Nanobody substitutions against a Halogranum DNA-binding protein

The target is a DNA-binding protein from Halogranum, a putative transcriptional regulator.

Target sequence: MTQEPVDDIVDATYCALCKHGYAEMTMQNIADECDKSKAALHYHFDSKQALLETFLDALLDNFEDNIADLDGDDPVERLFHLVEYVLTPPADDDGTPDAEFKTAILELKAQAPYESVYRKRLTAFDEYLCARIETLVADGIDEGLVVAERDPEDVATFIKTYLTGAQTRFVATGAPFEESHRLLVEYIRTELLVDGVNVDVSEVPA

Starting nanobody binder, numbered sequentially like the target: QVQLVETGGGLVQPGGSLRLSCTASGFHMIFNDMTWYRQAPGKQRELVAVILKIDGSTNYTDSVRGRFTISRDNTKNMVYLQMNSLKPEDTAVYYCNVYLSSSWGQGTQVTVSS

Computed backbone of the complex, before any changes:
Amino acid sequence: MTQEPVDDIVDATYCALCKHGYAEMTMQNIADECDKSKAALHYHFDSKQALLETFLDALLDNFEDNIADLDGDDPVERLFHLVEYVLTPPADDDGTPDAEFKTAILELKAQAPYESVYRKRLTAFDEYLCARIETLVADGIDEGLVVAERDPEDVATFIKTYLTGAQTRFVATGAPFEESHRLLVEYIRTELLVDGVNVDVSEVPA
Amino acid sequence: QVQLVETGGGLVQPGGSLRLSCTASGFHMIFNDMTWYRQAPGKQRELVAVILKIDGSTNYTDSVRGRFTISRDNTKNMVYLQMNSLKPEDTAVYYCNVYLSSSWGQGTQVTVSS
Repeated sequence: MTQEPVDDIVDATYCALCKHGYAEMTMQNIADECDKSKAALHYHFDSKQALLETFLDALLDNFEDNIADLDGDDPVERLFHLVEYVLTPPADDDGTPDAEFKTAILELKAQAPYESVYRKRLTAFDEYLCARIETLVADGIDEGLVVAERDPEDVATFIKTYLTGAQTRFVATGAPFEESHRLLVEYIRTELLVDGVNVDVSEVPA
Repeated sequence: QVQLVETGGGLVQPGGSLRLSCTASGFHMIFNDMTWYRQAPGKQRELVAVILKIDGSTNYTDSVRGRFTISRDNTKNMVYLQMNSLKPEDTAVYYCNVYLSSSWGQGTQVTVSS
């Protein structure tokens, strides 16, 4: 069973961004990934920009759905899984398809001041992620896992800002996610968790 | 709504082979790391294999390495598990999922017996 034509173009755009990056990617590169002509792409999209708006929406919808559906027996385990999801290290070093893709995403974010569709969608994503973290922290307080004197909204803002900074540092300077991930986990364990609470984190085959 | 449907299970003799299929709907599979898990009777669900979204890199739990192969077809939203040299200890219900997702399908039963 095949996907709808627009869904195929979104998937092709993902592949093209991974291979070529934002600056060098062309409509022809996208067409090649889905075995369509450039004319067929232009039937659905007036421009590369319009296609990227649809792609960004699909990508961020996927992230929101995954964050909403995190595995974990308690809110703190789900919070650790959220951090891991956002700060999952690339399999390899610089020049990998994952590094190219992360660079392309930062370039799209840089267009937000000039592109109202990007700005609106990224604002909605930011609000969604903050609300998700806030809920997990509040639920952790209700379950006696997180210290009650912390304001869940303030914690959510701090963690979200940290995650954004870690991703920008990875792209801009090559700073690896491993240190950023370790430090955030350490912050959560030492500053947020009630003394004596130990929450196991799911293991992932490396 | 995200849905995952596993098929291809069955009864097989030791040393035999099976190919499991997972049909995913309601999301763009290409954006996601995909996994296979299994659950033997009375045991916890365990991760068997993972295939990464971008470069298709794979990894396996030690007990199946070299015998099982995970693969994906993003154009069909399908994930596969080729299981070779099956052993009685591979008997379990097998589930596919998005990595870290709490949404589970019904799974497919694999039974390896002489």

All complexes described here are computer models, so every binding outcome is a prediction rather than a measurement.

Q: Does S103Y compromise predicted binding relative to the starting design, our first baseline?

A: Yes, severely. In the binder's CDR3, S103 hydrogen-bonds to target D69. With tyrosine there, no reliable complex emerges. Its hydroxyl sits at the end of a bulky ring, probably too far out to replace the serine's.

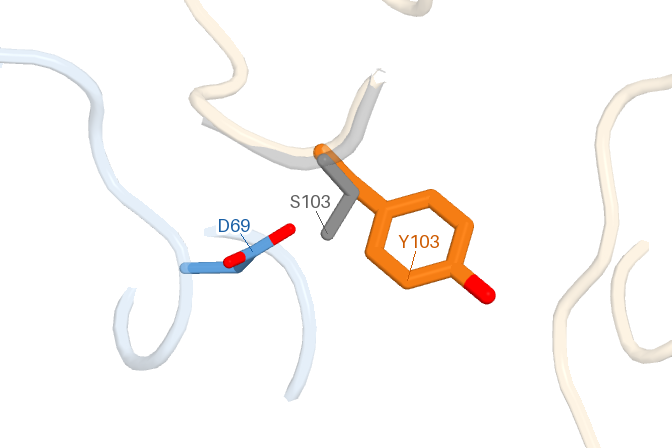
S103Y overlaid on the baseline pose near target D69, with the old side chain gray, the new one orange and target residues blue. Dashes in these pictures mark polar contacts in a single prediction; only those that persist from model to model count as bonds in the text.

Q: Is the combination L52D, I54S and S102T predicted to be beneficial, detrimental or neutral?

A: Strongly detrimental. In the baseline's CDR2, L52 grazes target A91 and I54 rests against target Y14, C18, P97 and D98, while S102 in CDR3 hydrogen-bonds to target D69. The variant's placement is uncertain. An aspartate near target D92 and D98 might be repelled, but the three effects cannot be separated.

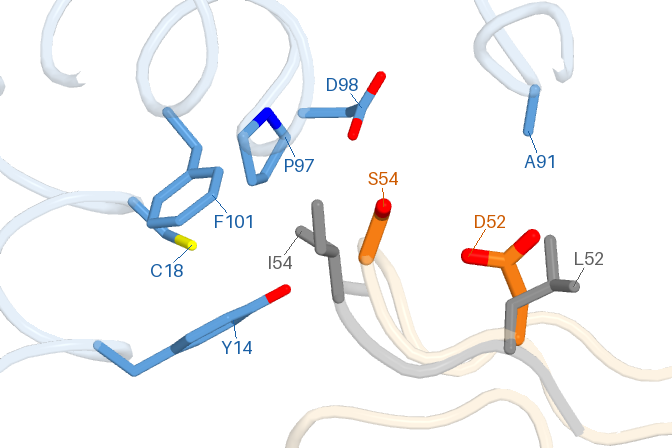
I54S and L52D overlaid on the baseline pose, with target Y14, C18, A91, P97 and D98.

Q: In what direction, if any, would I54G move predicted binding?

A: Upward. Glycine gives up the isoleucine's packing against target Y14, C18, P97 and D98, and the binder's backbone now hydrogen-bonds to target Y14. Removing the branched side chain may let CDR2 settle into a better fit. This variant becomes the baseline.

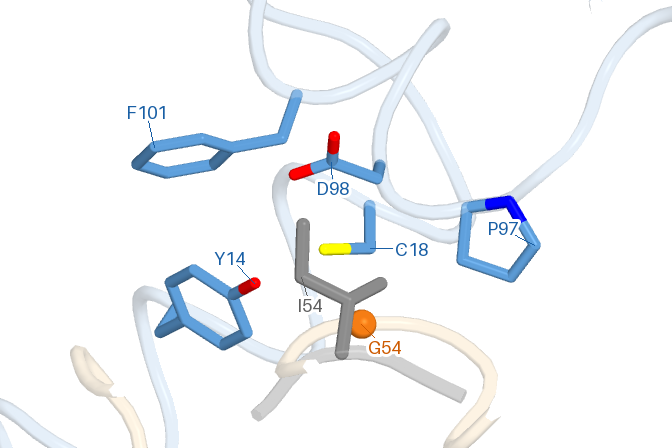
I54G beside target Y14, C18, P97 and D98.

Q: How would modeled binding shift if the binder took on H28R, Y99W and S102G?

A: It would likely weaken sharply. Binder H28, in CDR1, lies against target D7 and V10 and hydrogen-bonds to target D11. In CDR3, Y99 hydrogen-bonds to target E84 and the backbone of target V204, and S102 holds target D69. The variant has no dependable pose, leaving the cause open.

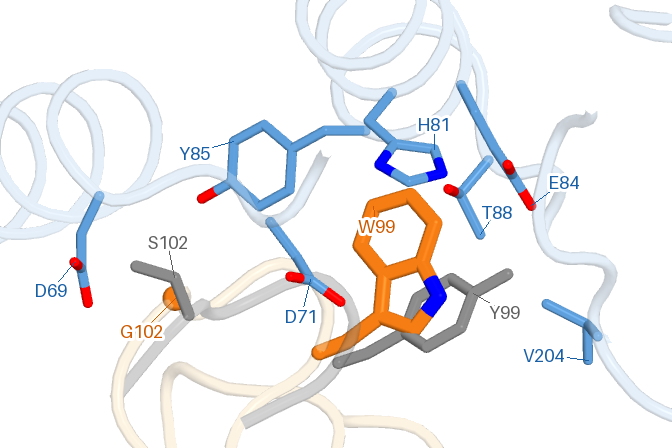
Y99W and S102G overlaid on the baseline pose, with target D69, D71, E84, Y85, T88 and V204.

Q: Where does the variant with D55N, N59S and Y99N land in predicted binding, relative to the baseline?

A: Far below it. In CDR2, N55 loses the aspartate's contact with target P97, while S59 keeps the hydrogen bond to the backbone of target P205. Binder N99 lies against target N66 and Y85, abandoning E84 and V204. Elsewhere, binder V50 gains packing on target V204 and P205, but binder G54 loses its bond to target Y14 and binder L100 leaves target Y85. Losing the ring at 99 may unsettle the interface, though that substitution is not isolated.

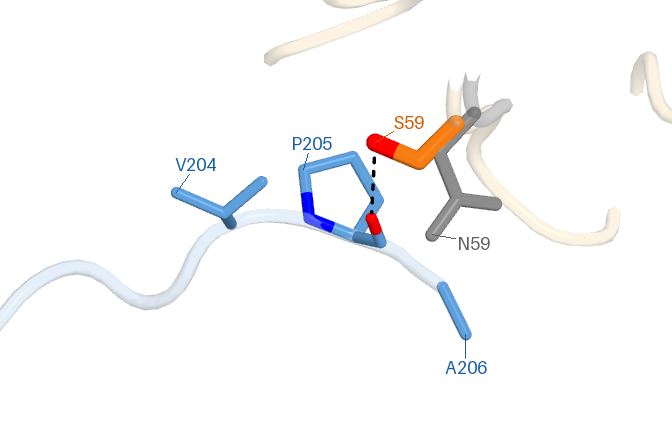
N59S beside target V204, P205 and A206.

Q: What is the expected impact of I30Y on binding strength?

A: It decreases greatly. Binder I30, in CDR1, nestles against D11 and Y14 on a target helix. The tyrosine variant cannot be placed with confidence, which suggests too little room for a long aromatic side chain.

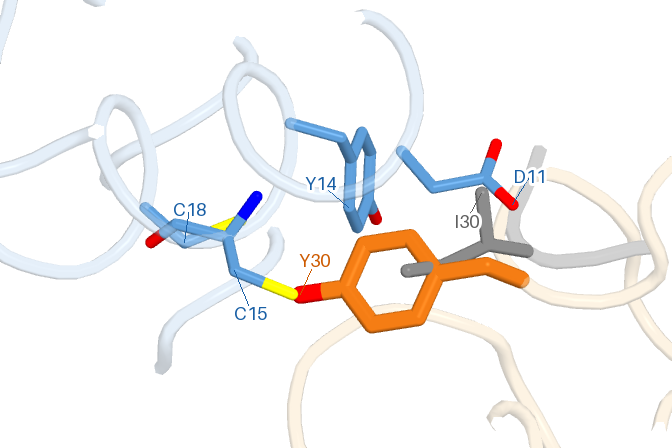
I30Y overlaid on the baseline pose, with target D11, Y14, C15 and C18.

Q: Do Y99F, S101A and S102D compromise predicted binding?

A: Yes, heavily, and the docking becomes unreliable. Together they remove three CDR3 hydroxyls, one bonded to target E84 and two to target D69. They also put a negative charge beside target D69 and D71. Repulsion is a plausible contributor, but no single substitution can be blamed.

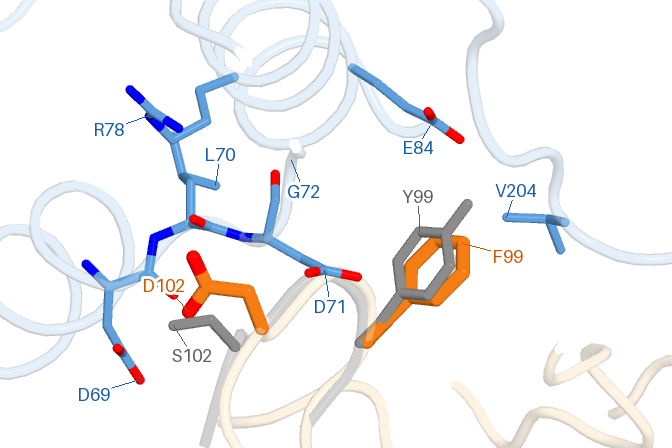
Y99F and S102D overlaid on the baseline pose, with target D69, D71, E84 and V204.

Q: Which label fits the predicted effect of F31W, S57I and N59F: beneficial, detrimental or neutral?

A: Detrimental, by a wide margin. Binder F31, in CDR1, fills a largely hydrophobic pocket formed by target V10, Y14, F55, A58, L59 and N62. In CDR2, S57 brushes target A91 and N59 bonds to the backbone of target P205. No convincing complex forms in the model. Tryptophan may overfill the pocket, and phenylalanine cannot make the asparagine's hydrogen bond.

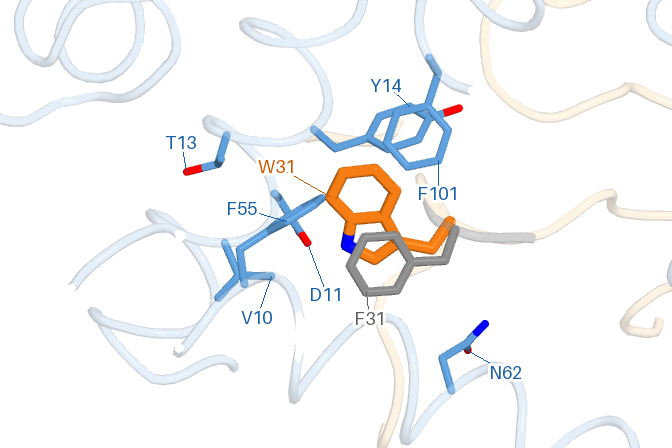
F31W overlaid on the baseline pose, with target V10, Y14, F55 and N62.

Q: Which way, if any, would K53T move modeled binding?

A: Steeply downward. Binder K53, in CDR2, makes only glancing contact with target Y14 and D98, yet the threonine variant has no trustworthy pose. Such light contacts do not explain the loss, although a positive charge near target D98 may matter.

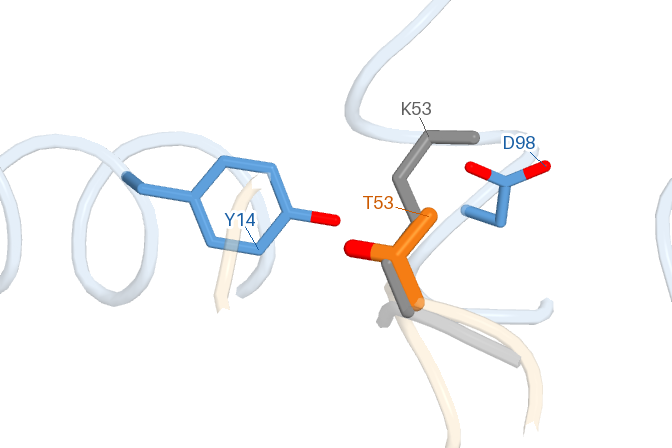
K53T overlaid on the baseline pose, with target Y14 and D98.

Q: How would predicted binding shift with L100F?

A: It would probably weaken a great deal. Like the leucine, this CDR3 phenylalanine makes a backbone-to-backbone hydrogen bond with target D71 and packs against target H81, E84 and Y85. However, neighboring binder Y99 loses both its hydrogen bond and its packing with target E84. The larger ring may keep its own contacts at its neighbor's expense.

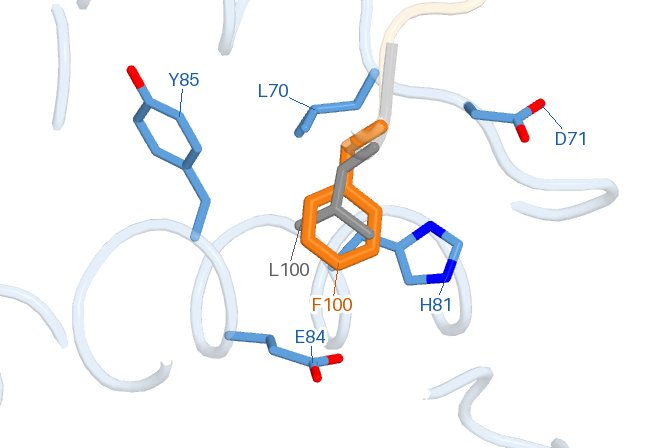
L100F among target L70, D71, H81, E84 and Y85.

Q: Where do the predictions put the variant with L52R, Y99W and S102G relative to the baseline?

A: Above it. Binder R52 trades the leucine's packing on target A91 for a hydrogen bond to the backbone of target P89. Binder W99 packs against target E84 and T88 without the tyrosine's hydrogen bonds, and binder G102 keeps only the backbone bond to target D69. Also lost are binder R65's bond to target A206, binder S101's bond to target D69 and binder L100's packing on target E84.

Y99W and S102G fared poorly alongside H28R, so H28R may have been harmful, L52R may be helpful, or both. Arginine plausibly suits this acidic surface. All three substitutions enter the baseline, joining I54G.

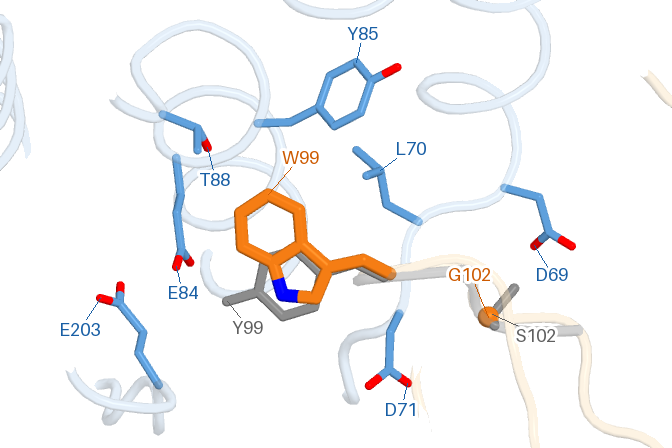
Y99W and S102G beside target D69, D71, E84, Y85 and T88.

Q: What impact are R52N, S101P and S103E expected to have on binding strength?

A: A large decrease, with no well-defined pose. Asparagine may be too short to reach target P89 as binder R52 does. Proline restricts the CDR3 backbone where serine lightly touched target D69, L70 and D71. Glutamate replaces a hydrogen-bond donor to target D69 with a like charge. Any of these could contribute.

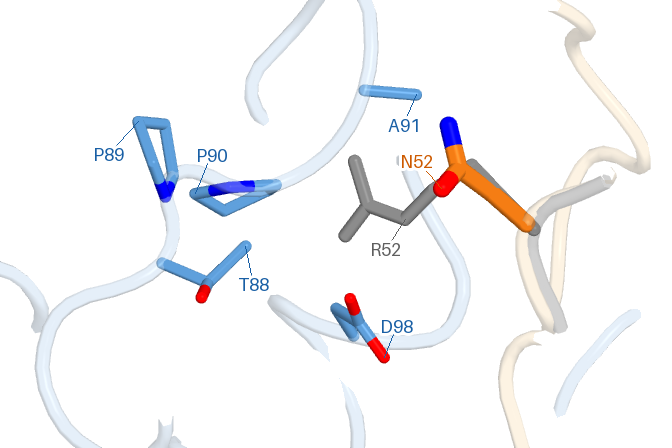
R52N overlaid on the baseline pose, with target T88, P89, P90, A91 and D98.

Q: Do F31L, N59L and G102S compromise modeled binding?

A: Yes, they do. Binder L31 retains contact with target Y14, L59 and N62 but loses V10, F55 and A58. At binder position 59, leucine only skims target P205 and A206, whose backbone the asparagine hydrogen-bonded. Binder S102 regains extra bonds to target D69 and packing on target D71, yet the variant as a whole falls short.

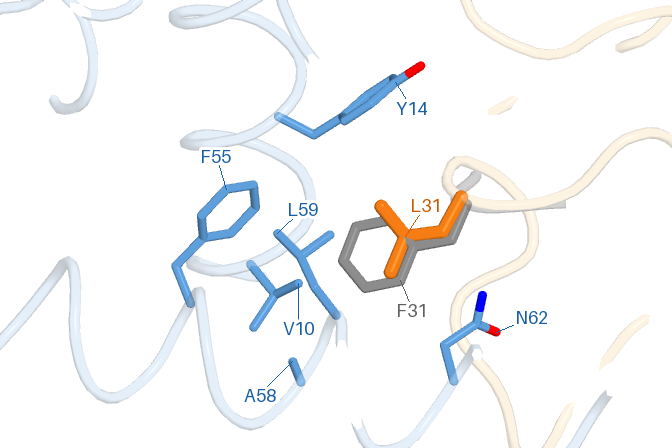
F31L, from the triple variant, among target V10, Y14, F55, A58, L59 and N62.

Q: Is F31L alone predicted to be beneficial, detrimental or neutral?

A: About neutral. Leucine again touches only target Y14, L59 and N62, so a smaller hydrophobic side chain appears sufficient. The previous decline therefore more likely involves N59L, G102S or their combination with F31L. The baseline keeps F31.

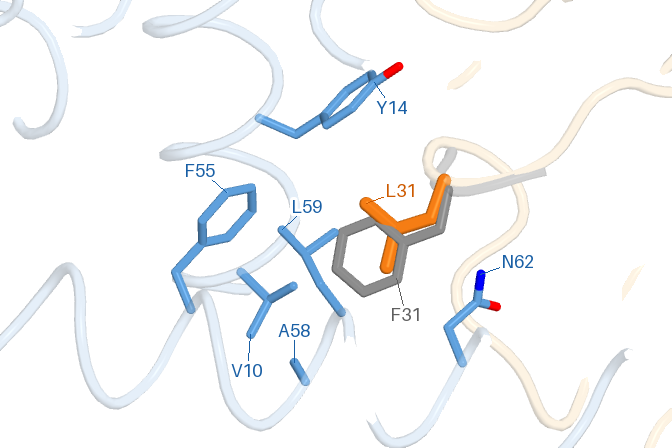
F31L alone among target V10, Y14, F55, A58, L59 and N62.

Q: In what direction, if any, would K53L, L100Y and G102S move predicted binding?

A: Far downward, with the binder's position left uncertain. In this baseline, binder K53 forms a salt bridge with target D98, which leucine cannot make. Tyrosine adds bulk where binder L100 fits against target H81 and Y85, and serine adds a side chain near target D69. The first two echo earlier losses at those positions, but neither is isolated here.

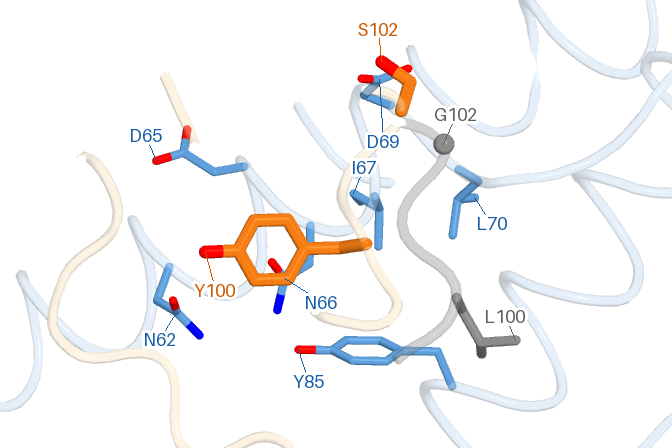
L100Y and G102S overlaid on the baseline pose, with target N66, D69, L70 and Y85.

Q: How would binding be expected to shift with K53I, G54Y and W99Y?

A: It would likely weaken markedly, and the model finds no secure arrangement. Isoleucine removes the charge paired with target D98. A large ring replaces the binder glycine whose backbone bonds to target Y14. Tyrosine at binder position 99, replacing the tryptophan against target E84 and T88, worked in earlier baselines, so the CDR2 substitutions are the likelier causes.

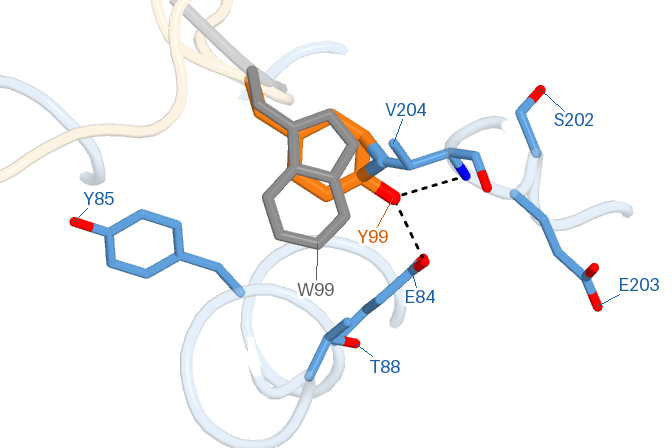
W99Y beside target E84, Y85, T88 and V204.

Q: Where does the K53S variant land relative to the baseline in the predictions?

A: Far below it. Serine is short and uncharged, so it cannot form the salt bridge with target D98, and the modeled complex becomes doubtful. Together with K53T, this suggests that a hydroxyl cannot replace lysine's reach and charge.

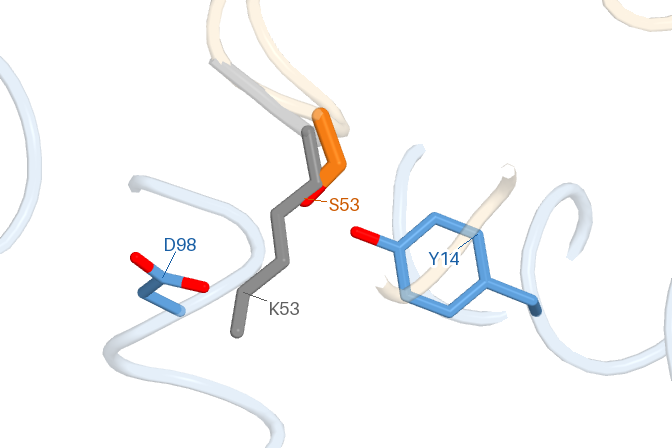
K53S overlaid on the baseline pose, with target Y14 and D98.

Q: What is the predicted impact of S101Y on binding strength?

A: It drops substantially. Binder S101 makes only light contact with target D69, L70 and D71, but the tyrosine variant yields no credible pose. A bulky ring may disturb the adjacent CDR3 backbone bonds to this target loop.

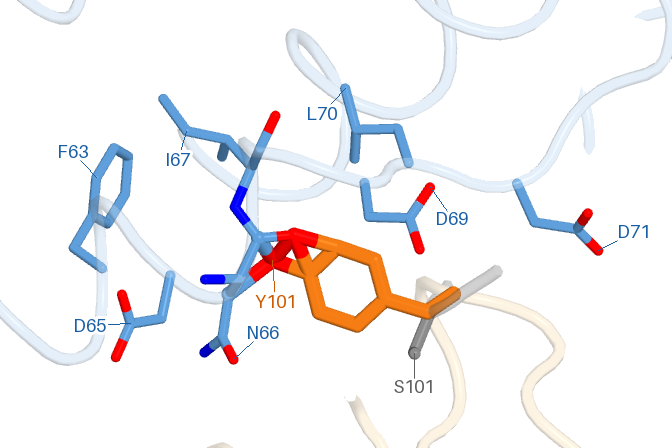
S101Y overlaid on the baseline pose, with target N66, D69, L70 and D71.

The best design overall carries L52R, I54G, Y99W and S102G. It is predicted to bind far better than the start, with a confidently modeled interface.

Final sequence: QVQLVETGGGLVQPGGSLRLSCTASGFHMIFNDMTWYRQAPGKQRELVAVIRKGDGSTNYTDSVRGRFTISRDNTKNMVYLQMNSLKPEDTAVYYCNVWLSGSWGQGTQVTVSS

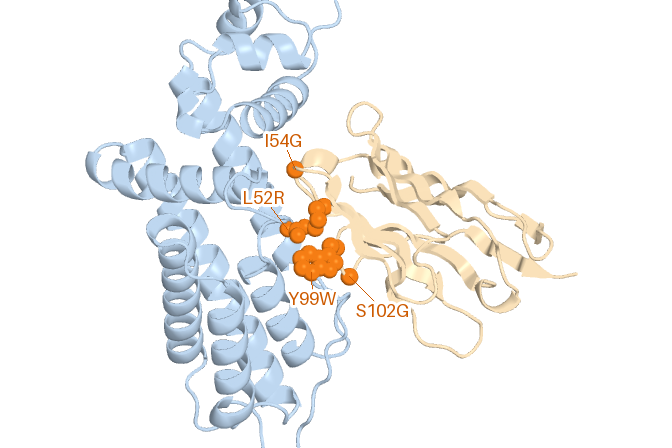
The whole final complex, with the target pale blue, the binder pale orange and side chains that differ from the start as orange spheres.

In CDR1, the predictions favor a compact hydrophobic residue at 30 against target Y14, and phenylalanine or leucine at 31 in the neighboring pocket. The best design also keeps H28 bonded to target D11, and N32 to target N62 and N66.

In CDR2, they favor lysine at 53, paired with target D98, and glycine at 54, with its backbone bonded to target Y14. The best design adds arginine at 52, reaching the backbone of target P89, and retains asparagine at 59 for the backbone of target P205 and A206.

In CDR3, they favor an aromatic residue at 99 against target E84, with tryptophan in the best design, and leucine at 100 against target H81 and Y85. Small residues at 101 to 103 suit the target loop at D69 to D71, which is held by backbone bonds from binder positions 100 and 102 and a hydrogen bond from binder S103.

The predictions argue most directly against aromatic rings at binder positions 30, 100, 101 and 103, and against losing the lysine at 53. New negative charges near this acidic surface also look unpromising, although they appear only in combination with other substitutions.